Researcher: Which surface does this antibody Fv cover on its target, a zinc ribbon domain-containing protein from Gemmatimonadota?

Target: MSDLIGHCPNCQTSIRSDHPYAWCSKCGAPLPAELKAGLNLPATAKPVERKITGPQVGFRVFSSGMLSWEELFADAARFASSVGRDQLINISHSEDDNEGVVTVWYWR

Starting design: VH: EVQLVESGGDLVKPGGSLKLSCAASRFLMAVYWFSWVRQTPDKRLEWVATISNNYDYIYYPDSVKGRFTISRDNAKNTLYLQMSSLRSEDTAMYYCARVRSAYLDYWGQGTSVTVSS VL: DVVMTQTPLSLPVSLGDQASISCRSSQSLLTSEGYSVLHWYLQKPGQSPKVLMYKATKRASGVSDRFSGSGSGTDFTLKISRVEAEDLGVYFCSQSLNKNITFGAGTKLELK

This is the structural model for those sequences.
């Protein structure tokens, strides 16, 4: 029977001493050092493809459309702020001559 | 190439309802805003609704506000216009159009709506 | 609501002529970002409108450099340096200030 080491800080899934990865198998979040210290991770193992349940990274797309670029960036910033610093992954921007697109990527 | 195809136009009586569809193909609607624009029998163009790519913004002129509802289903790549309390002055060819940087860069072929007794 | 006035309503031409179409708005279309939200569309016979020019002076993709747009604020002009048969149709100006869209009545470019 494996010992309980702790819980994933992102999704609260139990992490036990026989857990084979440096990340949570449920949400994919990296495990903190104190949880990793309780694991016997293979030193040379390449990642084994494990079933990961459900998509854990979300995104929301903001397009300029009828908005000014100032309005577009303000909307994206408001949404990114509402997601929270711990959940925010990235804010990406792409554009052509006149259309701007901002994508906010985050942990669900 | 980009395609927009409207459907659902019909002959209806005053006070009736009708739902128009616009199917987009060869591009993803989810990154674009869309508008409905109608062309009345005298050939004038009249804007009737706009919806943002992510559902956050919806705009109407006063002439249709409260009677028309624009909606979209990004998973089905489809835009809709629900029209109710139809009047004879709503008789027109209805176009869906893709918004780009505040202008309408692609227009569909149109679907005809006739409101008469 | 911004009223868009086009002149002339009908513009008879011969092929090869220069042509000029005027559009005037009841309010300034100049944004704080320094461009005017004035656009031109061409509707050829039996077709839906297609974008021709945007933000007063910029040509849409695939539009011939025979077309040029000018103006700022309230007065705008579309010019065609040499009219070809494919240019015939109805030209509409349009504004998109404040997320509200209005169109001019159209200018029909037709052969004499």
């Amino acid at each position: 029977m494996s010992d309980l080491i702790g819980h994933c800080p992102n999704c609260q899934t139990s992490i036990r001493s026989d857990h084979p990865y440096a990340w949570c198998s449920k949400c994919g979040a990296p495990l903190p050092a104190e949880l990793k210290a309780g694991l016997n991770l293979p030193a040379t193992a390449k990642p084994v493809e494990r079933k990961i349940t459900g998509p854990q990274v979300g995104f929301r797309v903001f397009s300029s459309g009828m908005l000014s670029w100032e309005e577009l960036f303000a909307d994206a910033a408001r949404f990114a702020s509402s997601v929270g610093r711990d959940q925010l992954i990235n804010i990406s921007h792409s554009e052509d001559d006149n259309e701007g697109v901002v994508t906010v990527w985050y942990w669900r | 190439e980009v395609q927009l195809v409207e459907s659902g136009g019909d002959l209806v009586k005053p006070g009736g309802s009708l739902k128009l569809s616009c199917a987009a193909s060869r591009f993803l609607m989810a990154v674009y805003w869309f508008s409905w624009v109608r062309q009345t029998p005298d050939k004038r163009l009249e804007w009737v609704a706009t919806i943002s790519n992510n559902y956050d913004y919806i705009y109407y002129p006063d002439s249709v506000k409260g009677r028309f509802t624009i909606s979209r289903d990004n998973a089905k790549n489809t835009l809709y216009l629900q029209m109710s309390s139809l009047r004879s002055e709503d008789t027109a060819m209805y176009y869906c159009a893709r918004v780009r940087s505040a202008y309408l860069d692609y227009w569909g072929q149109g679907t005809s709506v006739t409101v008469s007794s | 609501d911004v009223v868009m006035t086009q002149t002339p309503l009908s513009l008879p031409v011969s092929l090869g002529d220069q042509a000029s179409i005027s559009c005037r708005s009841s309010q300034s279309l100049l944004t704080s970002e320094g461009y005017s939200v004035l656009h031109w569309y061409l509707q050829k016979p039996g077709q839906s409108p297609k974008v021709l020019m945007y933000k007063a002076t910029k040509r849409a993709s695939g539009v011939s450099d025979r077309f040029s747009g000018s103006g700022s604020g309230t007065d705008f002009t579309l010019k065609i340096s040499r009219v070809e048969a494919e240019d015939l149709g109805v030209y509409f100006c349009s504004q998109s200030l404040n997320k509200n869209i209005t169109f001019g009545a159209g200018t029909k470019l037709e052969l004499k």

Modeller: It covers a strand at target R60–S63, the following loop at S64–S68, a helix bearing W69 and D75, and a second loop at D96–E99. Numbering is sequential along each chain. All structures and binding effects here are computed, not measured.

Researcher: Heavy-chain Y57 hydrogen-bonds to target D75. Light-chain E33, K55 and S96 respectively touch target S68/W69, bond to N98 and graze M66. Would heavy-chain Y57→K + light-chain E33→R + K55→A + S96→D mature affinity?

Modeller: No, predicted affinity erodes. The new lysine pairs with target D75, but the alanine leaves N98, and heavy-chain D56 loses its salt bridge to target R60. Those losses may outweigh the gain.

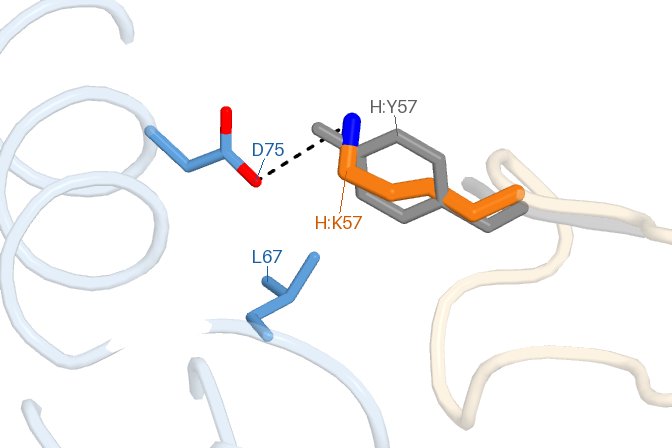
Heavy-chain Y57→K beside target L67 and D75, with old side chains gray, new ones orange and target residues blue. The close-ups each come from a single predicted structure, whose polar contacts are dashed; the text follows the consensus of the predictions, so the two can differ.

Researcher: Heavy-chain N54 bonds to target R60/V61, D56 to R60, R100 to D96, and S101 to N98/E99. With N54→I + D56→Y + R100→K + S101→Q, which way would binding move?

Modeller: Downward, the prediction says. No reliable pose emerges, perhaps because polar contacts on two patches change together.

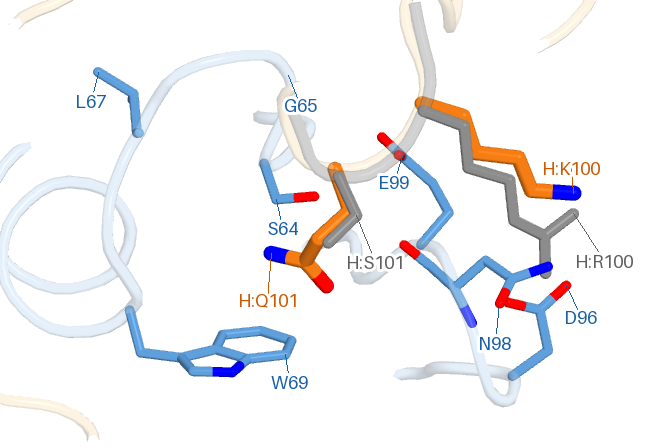
Heavy-chain S101→Q + R100→K near target D96, N98 and E99.

Researcher: I need something at least as good as the working design. Does heavy-chain S101→M alone, at that N98/E99 contact, clear the bar?

Modeller: Yes, it roughly matches it in prediction, though it is not adopted. Methionine rests against target N98 and E99 and keeps the backbone bond to E99, so serine's hydroxyl seems dispensable.

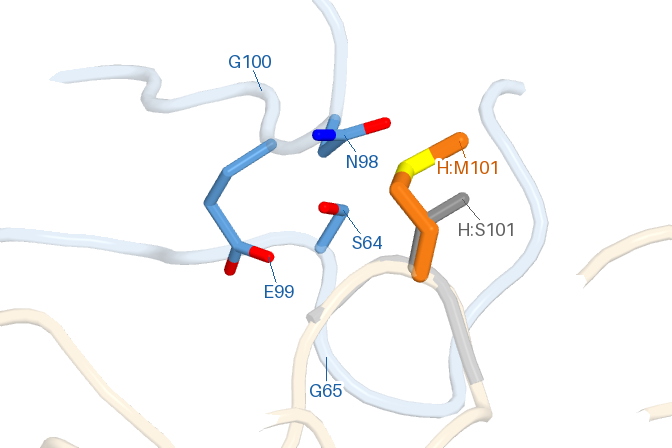
Heavy-chain S101→M beside target N98 and E99.

Researcher: Heavy-chain W33 bonds to the target's S63 backbone and lies against G65, M66 and L67. Is the binder improved by W33→A?

Modeller: It appears not; predicted binding worsens, with no dependable pose. A methyl group presumably cannot replace the indole's broad surface and hydrogen bond.

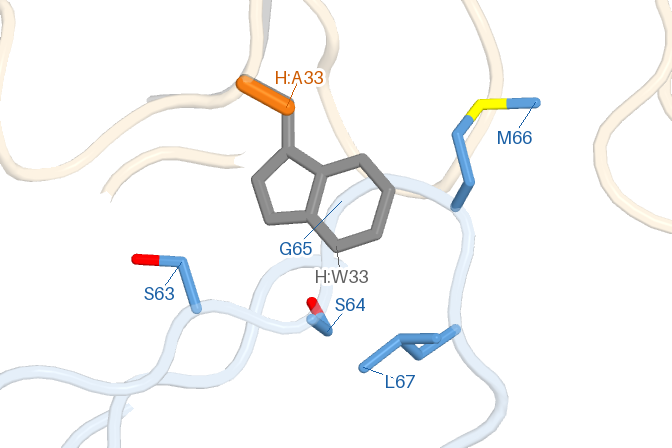
Heavy-chain W33→A overlaid on the earlier pose, near target S63–L67.

Researcher: My budget covers only improvements. Does heavy-chain Y57→K + S101→D + light-chain Y54→D + K99→P qualify? The first two touch target D75 and N98/E99, Y54 bonds to target N98, and K99 meets target M66 and E71.

Modeller: It doesn't; computed binding falls. The proline loses both contacts, and light-chain D54 only brushes target N98. Two new carboxylates may also sit poorly beside that acidic loop.

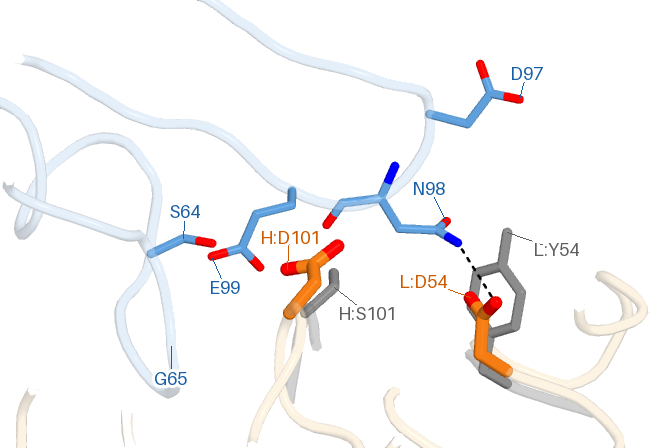
Heavy-chain S101→D + light-chain Y54→D near target D97, N98 and E99.

Researcher: Heavy-chain N53 bonds to the target backbone at V61 and S63. Should we expect improvement from N53→W + light-chain E33→L, at the S68/W69 contact?

Modeller: No, expect a large decline, with the pose unresolved. Tryptophan may be too bulky against the strand, and leucine's side chain cannot hydrogen-bond, but their effects are inseparable here.

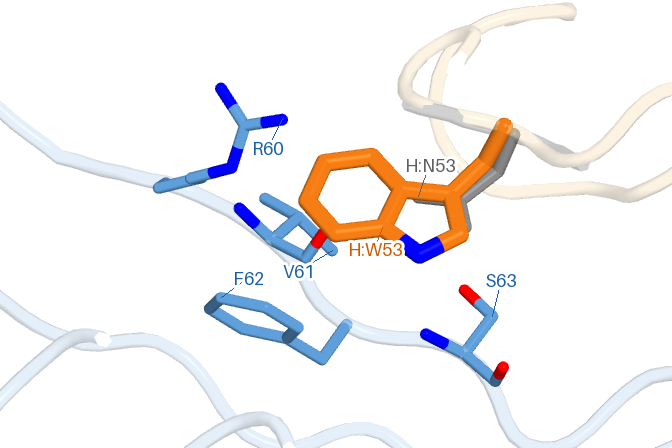
Heavy-chain N53→W overlaid on the earlier pose, beside target R60–S63.

Researcher: Heavy-chain D56 pairs with target R60, and light-chain K58 bonds to target N98. Would D56→L + K58→S count as affinity maturation?

Modeller: No, modelled affinity drops. Neither new residue holds a contact, and heavy-chain N54 loses its backbone bond to target R60. Leucine offers that arginine no countercharge, a plausible cause.

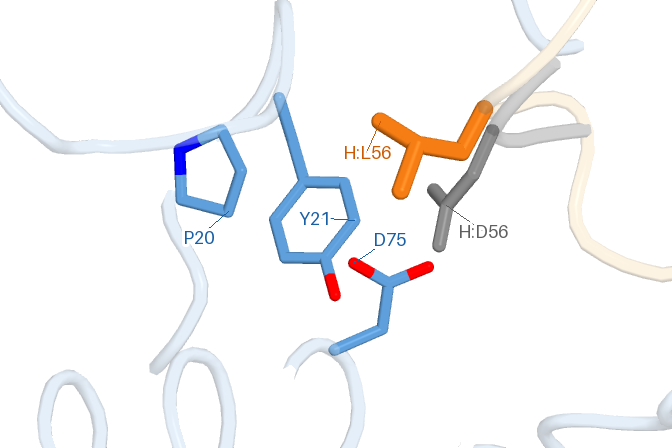
Heavy-chain D56→L, with the old binder overlaid on the new pose, near target P20, Y21 and D75.

Researcher: Heavy-chain Y57 touches target D75, V99 covers target G65/M66, and A102 bonds backbone-to-backbone with G65. Light-chain I101 touches target M66. Where would binding go with heavy-chain Y57→V + V99→T + A102→W + light-chain I101→L?

Modeller: Sharply downward, most likely, and no convincing pose is predicted. Three replacements surround target G65 and M66, so the fit there may be disrupted.

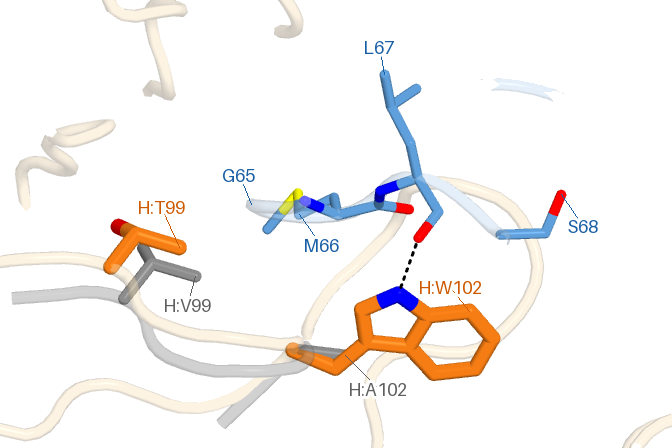
Heavy-chain A102→W + V99→T beside target G65–S68.

Researcher: Does light-chain K58→N alone, at the bond to target N98, at least equal the working design?

Modeller: Yes, it is predicted to be about level, and is not kept. The bond disappears at no evident cost, suggesting that the earlier D56→L + K58→S decline came mainly from the heavy-chain replacement.

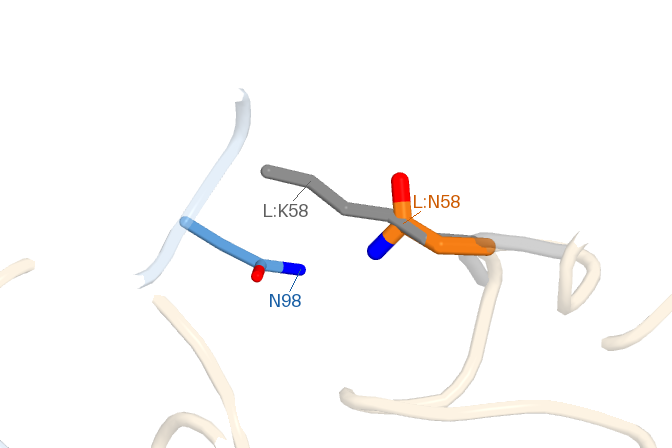
Light-chain K58→N near target N98.

Researcher: Does heavy-chain N54→V + A102→H + light-chain E33→N + K58→L improve the binder? The old residues touch target R60/V61, G65, S68/W69 and N98, respectively.

Modeller: Apparently not; modelled binding weakens. Histidine adds contact with target M66 and L67, but valine gives up the strand hydrogen bonds, and the salt bridge to target R60 goes. Losses along the strand may dominate.

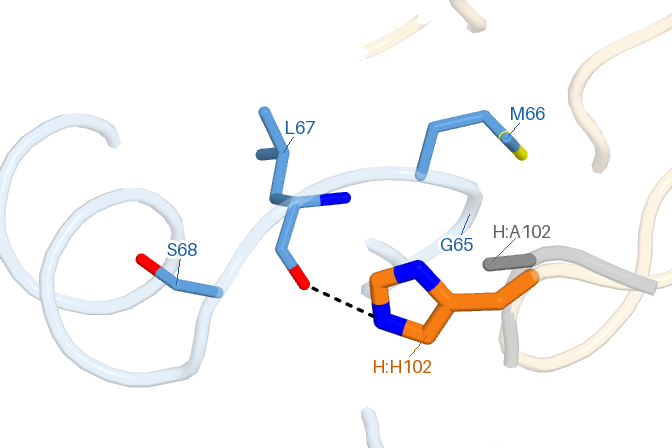
Heavy-chain A102→H beside target G65–S68.

Researcher: Heavy-chain T50 grazes target M66, N53 and N54 bond to the target strand, and light-chain Y54 meets target N98. Does heavy-chain T50→F + N53→H + N54→Q + light-chain Y54→S earn a place in the budget?

Modeller: No, predicted binding falls steeply, without a trustworthy pose. Histidine and glutamine are polar, but may lack the asparagines' fit to the strand. No single replacement can be blamed.

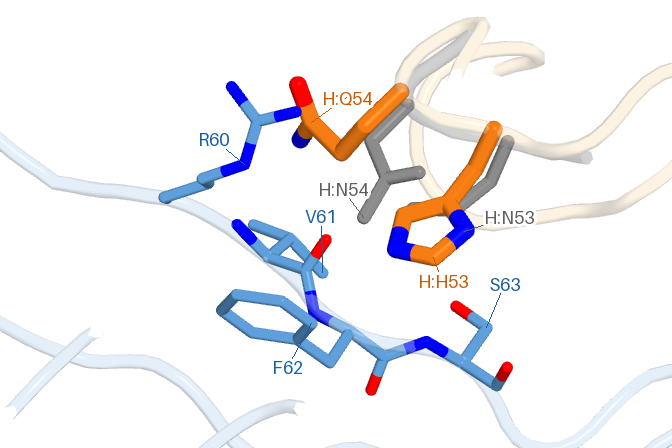
Heavy-chain N53→H + N54→Q overlaid on the earlier pose, beside target R60–S63.

Researcher: Neither heavy-chain A30 nor light-chain T31 steadily touches the target. If we introduce A30→L + T31→F, should binding improve?

Modeller: Yes, improvement is expected, and this becomes the working design. Leucine reaches target F59 and V61, while phenylalanine settles against target S68. Both probably bury extra surface while sparing the polar contacts, though their shares are unknown.

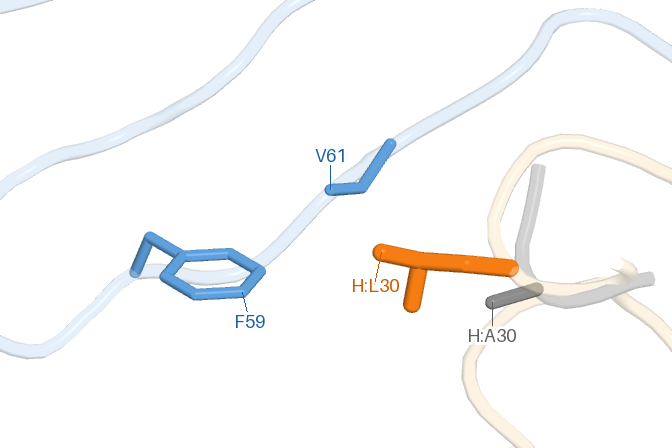
Heavy-chain A30→L beside target F59 and V61.

Researcher: Heavy-chain V31 bonds through its backbone to target S63, T50 grazes target M66, and D56 and R100 pair with target R60 and D96. Would V31→E + T50→M + D56→I + R100→H mature affinity?

Modeller: No, computed affinity declines. Histidine still bonds to target D96, and methionine meets target M66 but light-chain I101 loses it. Isoleucine forfeits the R60 salt bridge, again a likely cost.

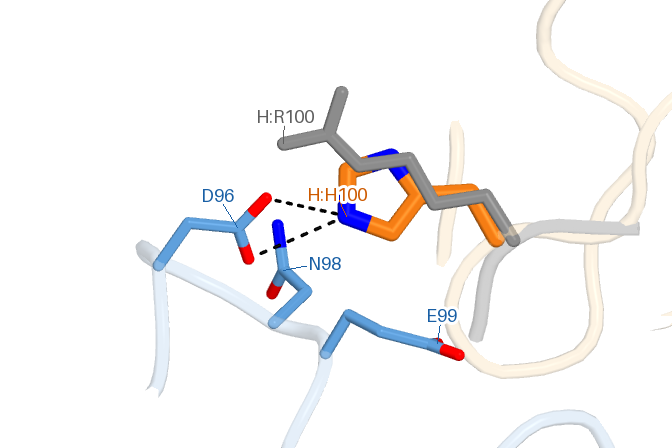
Heavy-chain R100→H beside target D96, N98 and E99.

Researcher: Suppose the working design acquires only heavy-chain A102→H, at the backbone bond to target G65. Which way does binding move?

Modeller: Upward, by prediction, and it is carried forward. The bond survives while the ring lies against target M66 and L67, probably filling space alanine leaves empty. Its companions in the earlier variant may have masked that benefit.

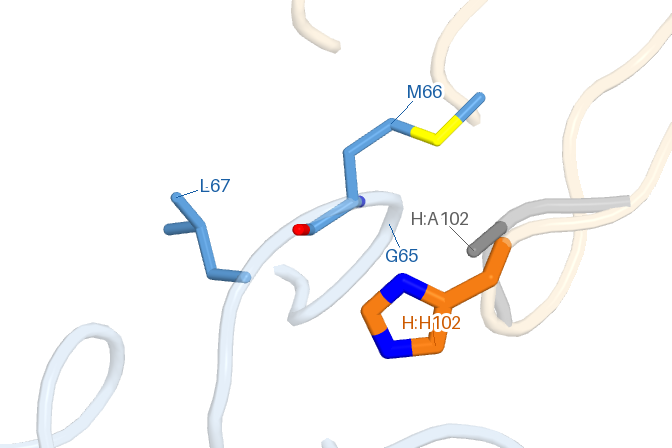
Heavy-chain A102→H, with the old binder overlaid on the new pose, beside target G65–L67.

Researcher: Heavy-chain D56 pairs with target R60, and Y57 now touches target L67 as well as D75. Does D56→V + Y57→V hold the working design's level?

Modeller: No, it is predicted to fall short. The valines only skim target R60 and D75, and seem too short and nonpolar for these charged partners.

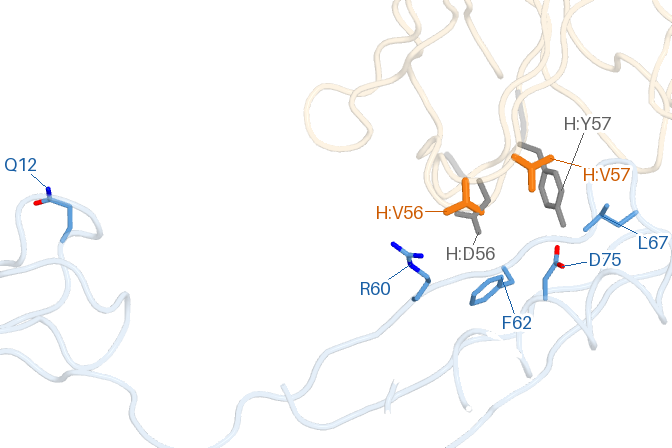
Heavy-chain Y57→V + D56→V near target R60, L67 and D75.

Researcher: Heavy-chain V99 covers target G65/M66 and R100 pairs with target D96; heavy-chain F34 and light-chain L97 make no steady contact. Is the binder improved by heavy-chain F34→M + V99→I + R100→H + light-chain L97→I?

Modeller: It appears so in the model, and all four join the working design. Heavy-chain I99 keeps valine's contacts, while H100 bonds to target D96 and touches E99. The other two remain out of contact. Snugger packing is possible, but the contacts don't single out a cause.

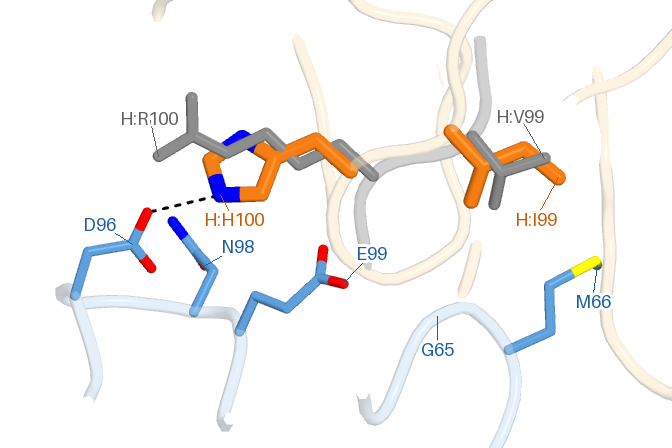
Heavy-chain R100→H + V99→I near target G65, M66, D96 and E99.

Researcher: Heavy-chain Y32 brushes target S63, and Y57 touches target L67/D75. Light-chain F31 touches target L67/S68, and E33 meets S68/W69. Does heavy-chain Y32→F + Y57→K + light-chain F31→G + E33→Y qualify for my budget?

Modeller: It doesn't; predicted binding drops heavily. The new tyrosine bonds to the target's W69 and E70 backbone, but glycine abandons the phenylalanine's packing, and the R60 salt bridge disappears. Every Y57→K variant also loses heavy-chain N54's bond to target R60, so lysine may unsettle that patch.

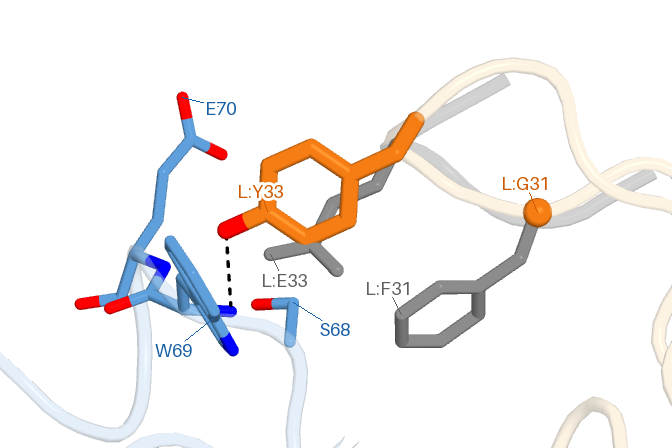
Light-chain E33→Y + F31→G, with the old binder overlaid on the new pose, beside target S68, W69 and E70.

Researcher: Which design comes out best, and what does this target want?

Modeller: The best carries heavy-chain A30→L + F34→M + V99→I + R100→H + A102→H + light-chain T31→F + L97→I. It is predicted to bind far better than the start, with a confidently modelled interface.

Final design: VH: EVQLVESGGDLVKPGGSLKLSCAASRFLMLVYWMSWVRQTPDKRLEWVATISNNYDYIYYPDSVKGRFTISRDNAKNTLYLQMSSLRSEDTAMYYCARIHSHYLDYWGQGTSVTVSS VL: DVVMTQTPLSLPVSLGDQASISCRSSQSLLFSEGYSVLHWYLQKPGQSPKVLMYKATKRASGVSDRFSGSGSGTDFTLKISRVEAEDLGVYFCSQSINKNITFGAGTKLELK

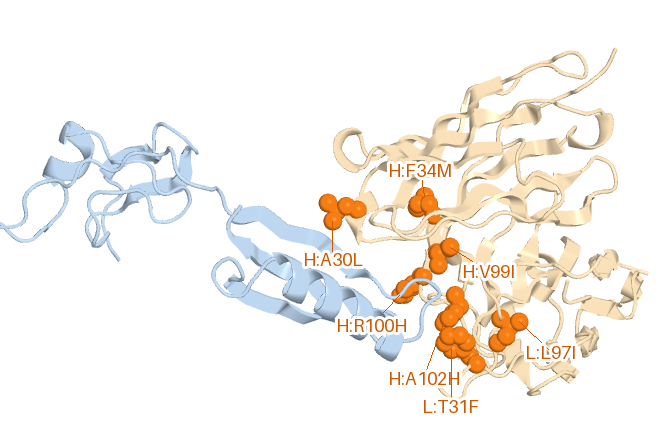
The final complex, with the target pale blue, the binder pale orange and changed side chains as orange spheres.

Modeller: Along the target strand, the predictions favor short amides at heavy-chain 53 and 54, with aspartate at 56 facing target R60. Over target G65–L67, they favor heavy-chain W33, an aliphatic residue at 99 and histidine at 102. Heavy-chain Y57 suits target D75, and H100 can serve target D96. Larger hydrophobic side chains at heavy-chain 30 and light-chain 31 are favored as a pair, while heavy-chain 101 and light-chain 58 tolerate some change.

The predictions argue against shrinking heavy-chain W33 and, from combined variants only, against enlarging N53, placing lysine at heavy-chain 57, or trading the salt bridge to target R60 for a hydrophobic side chain.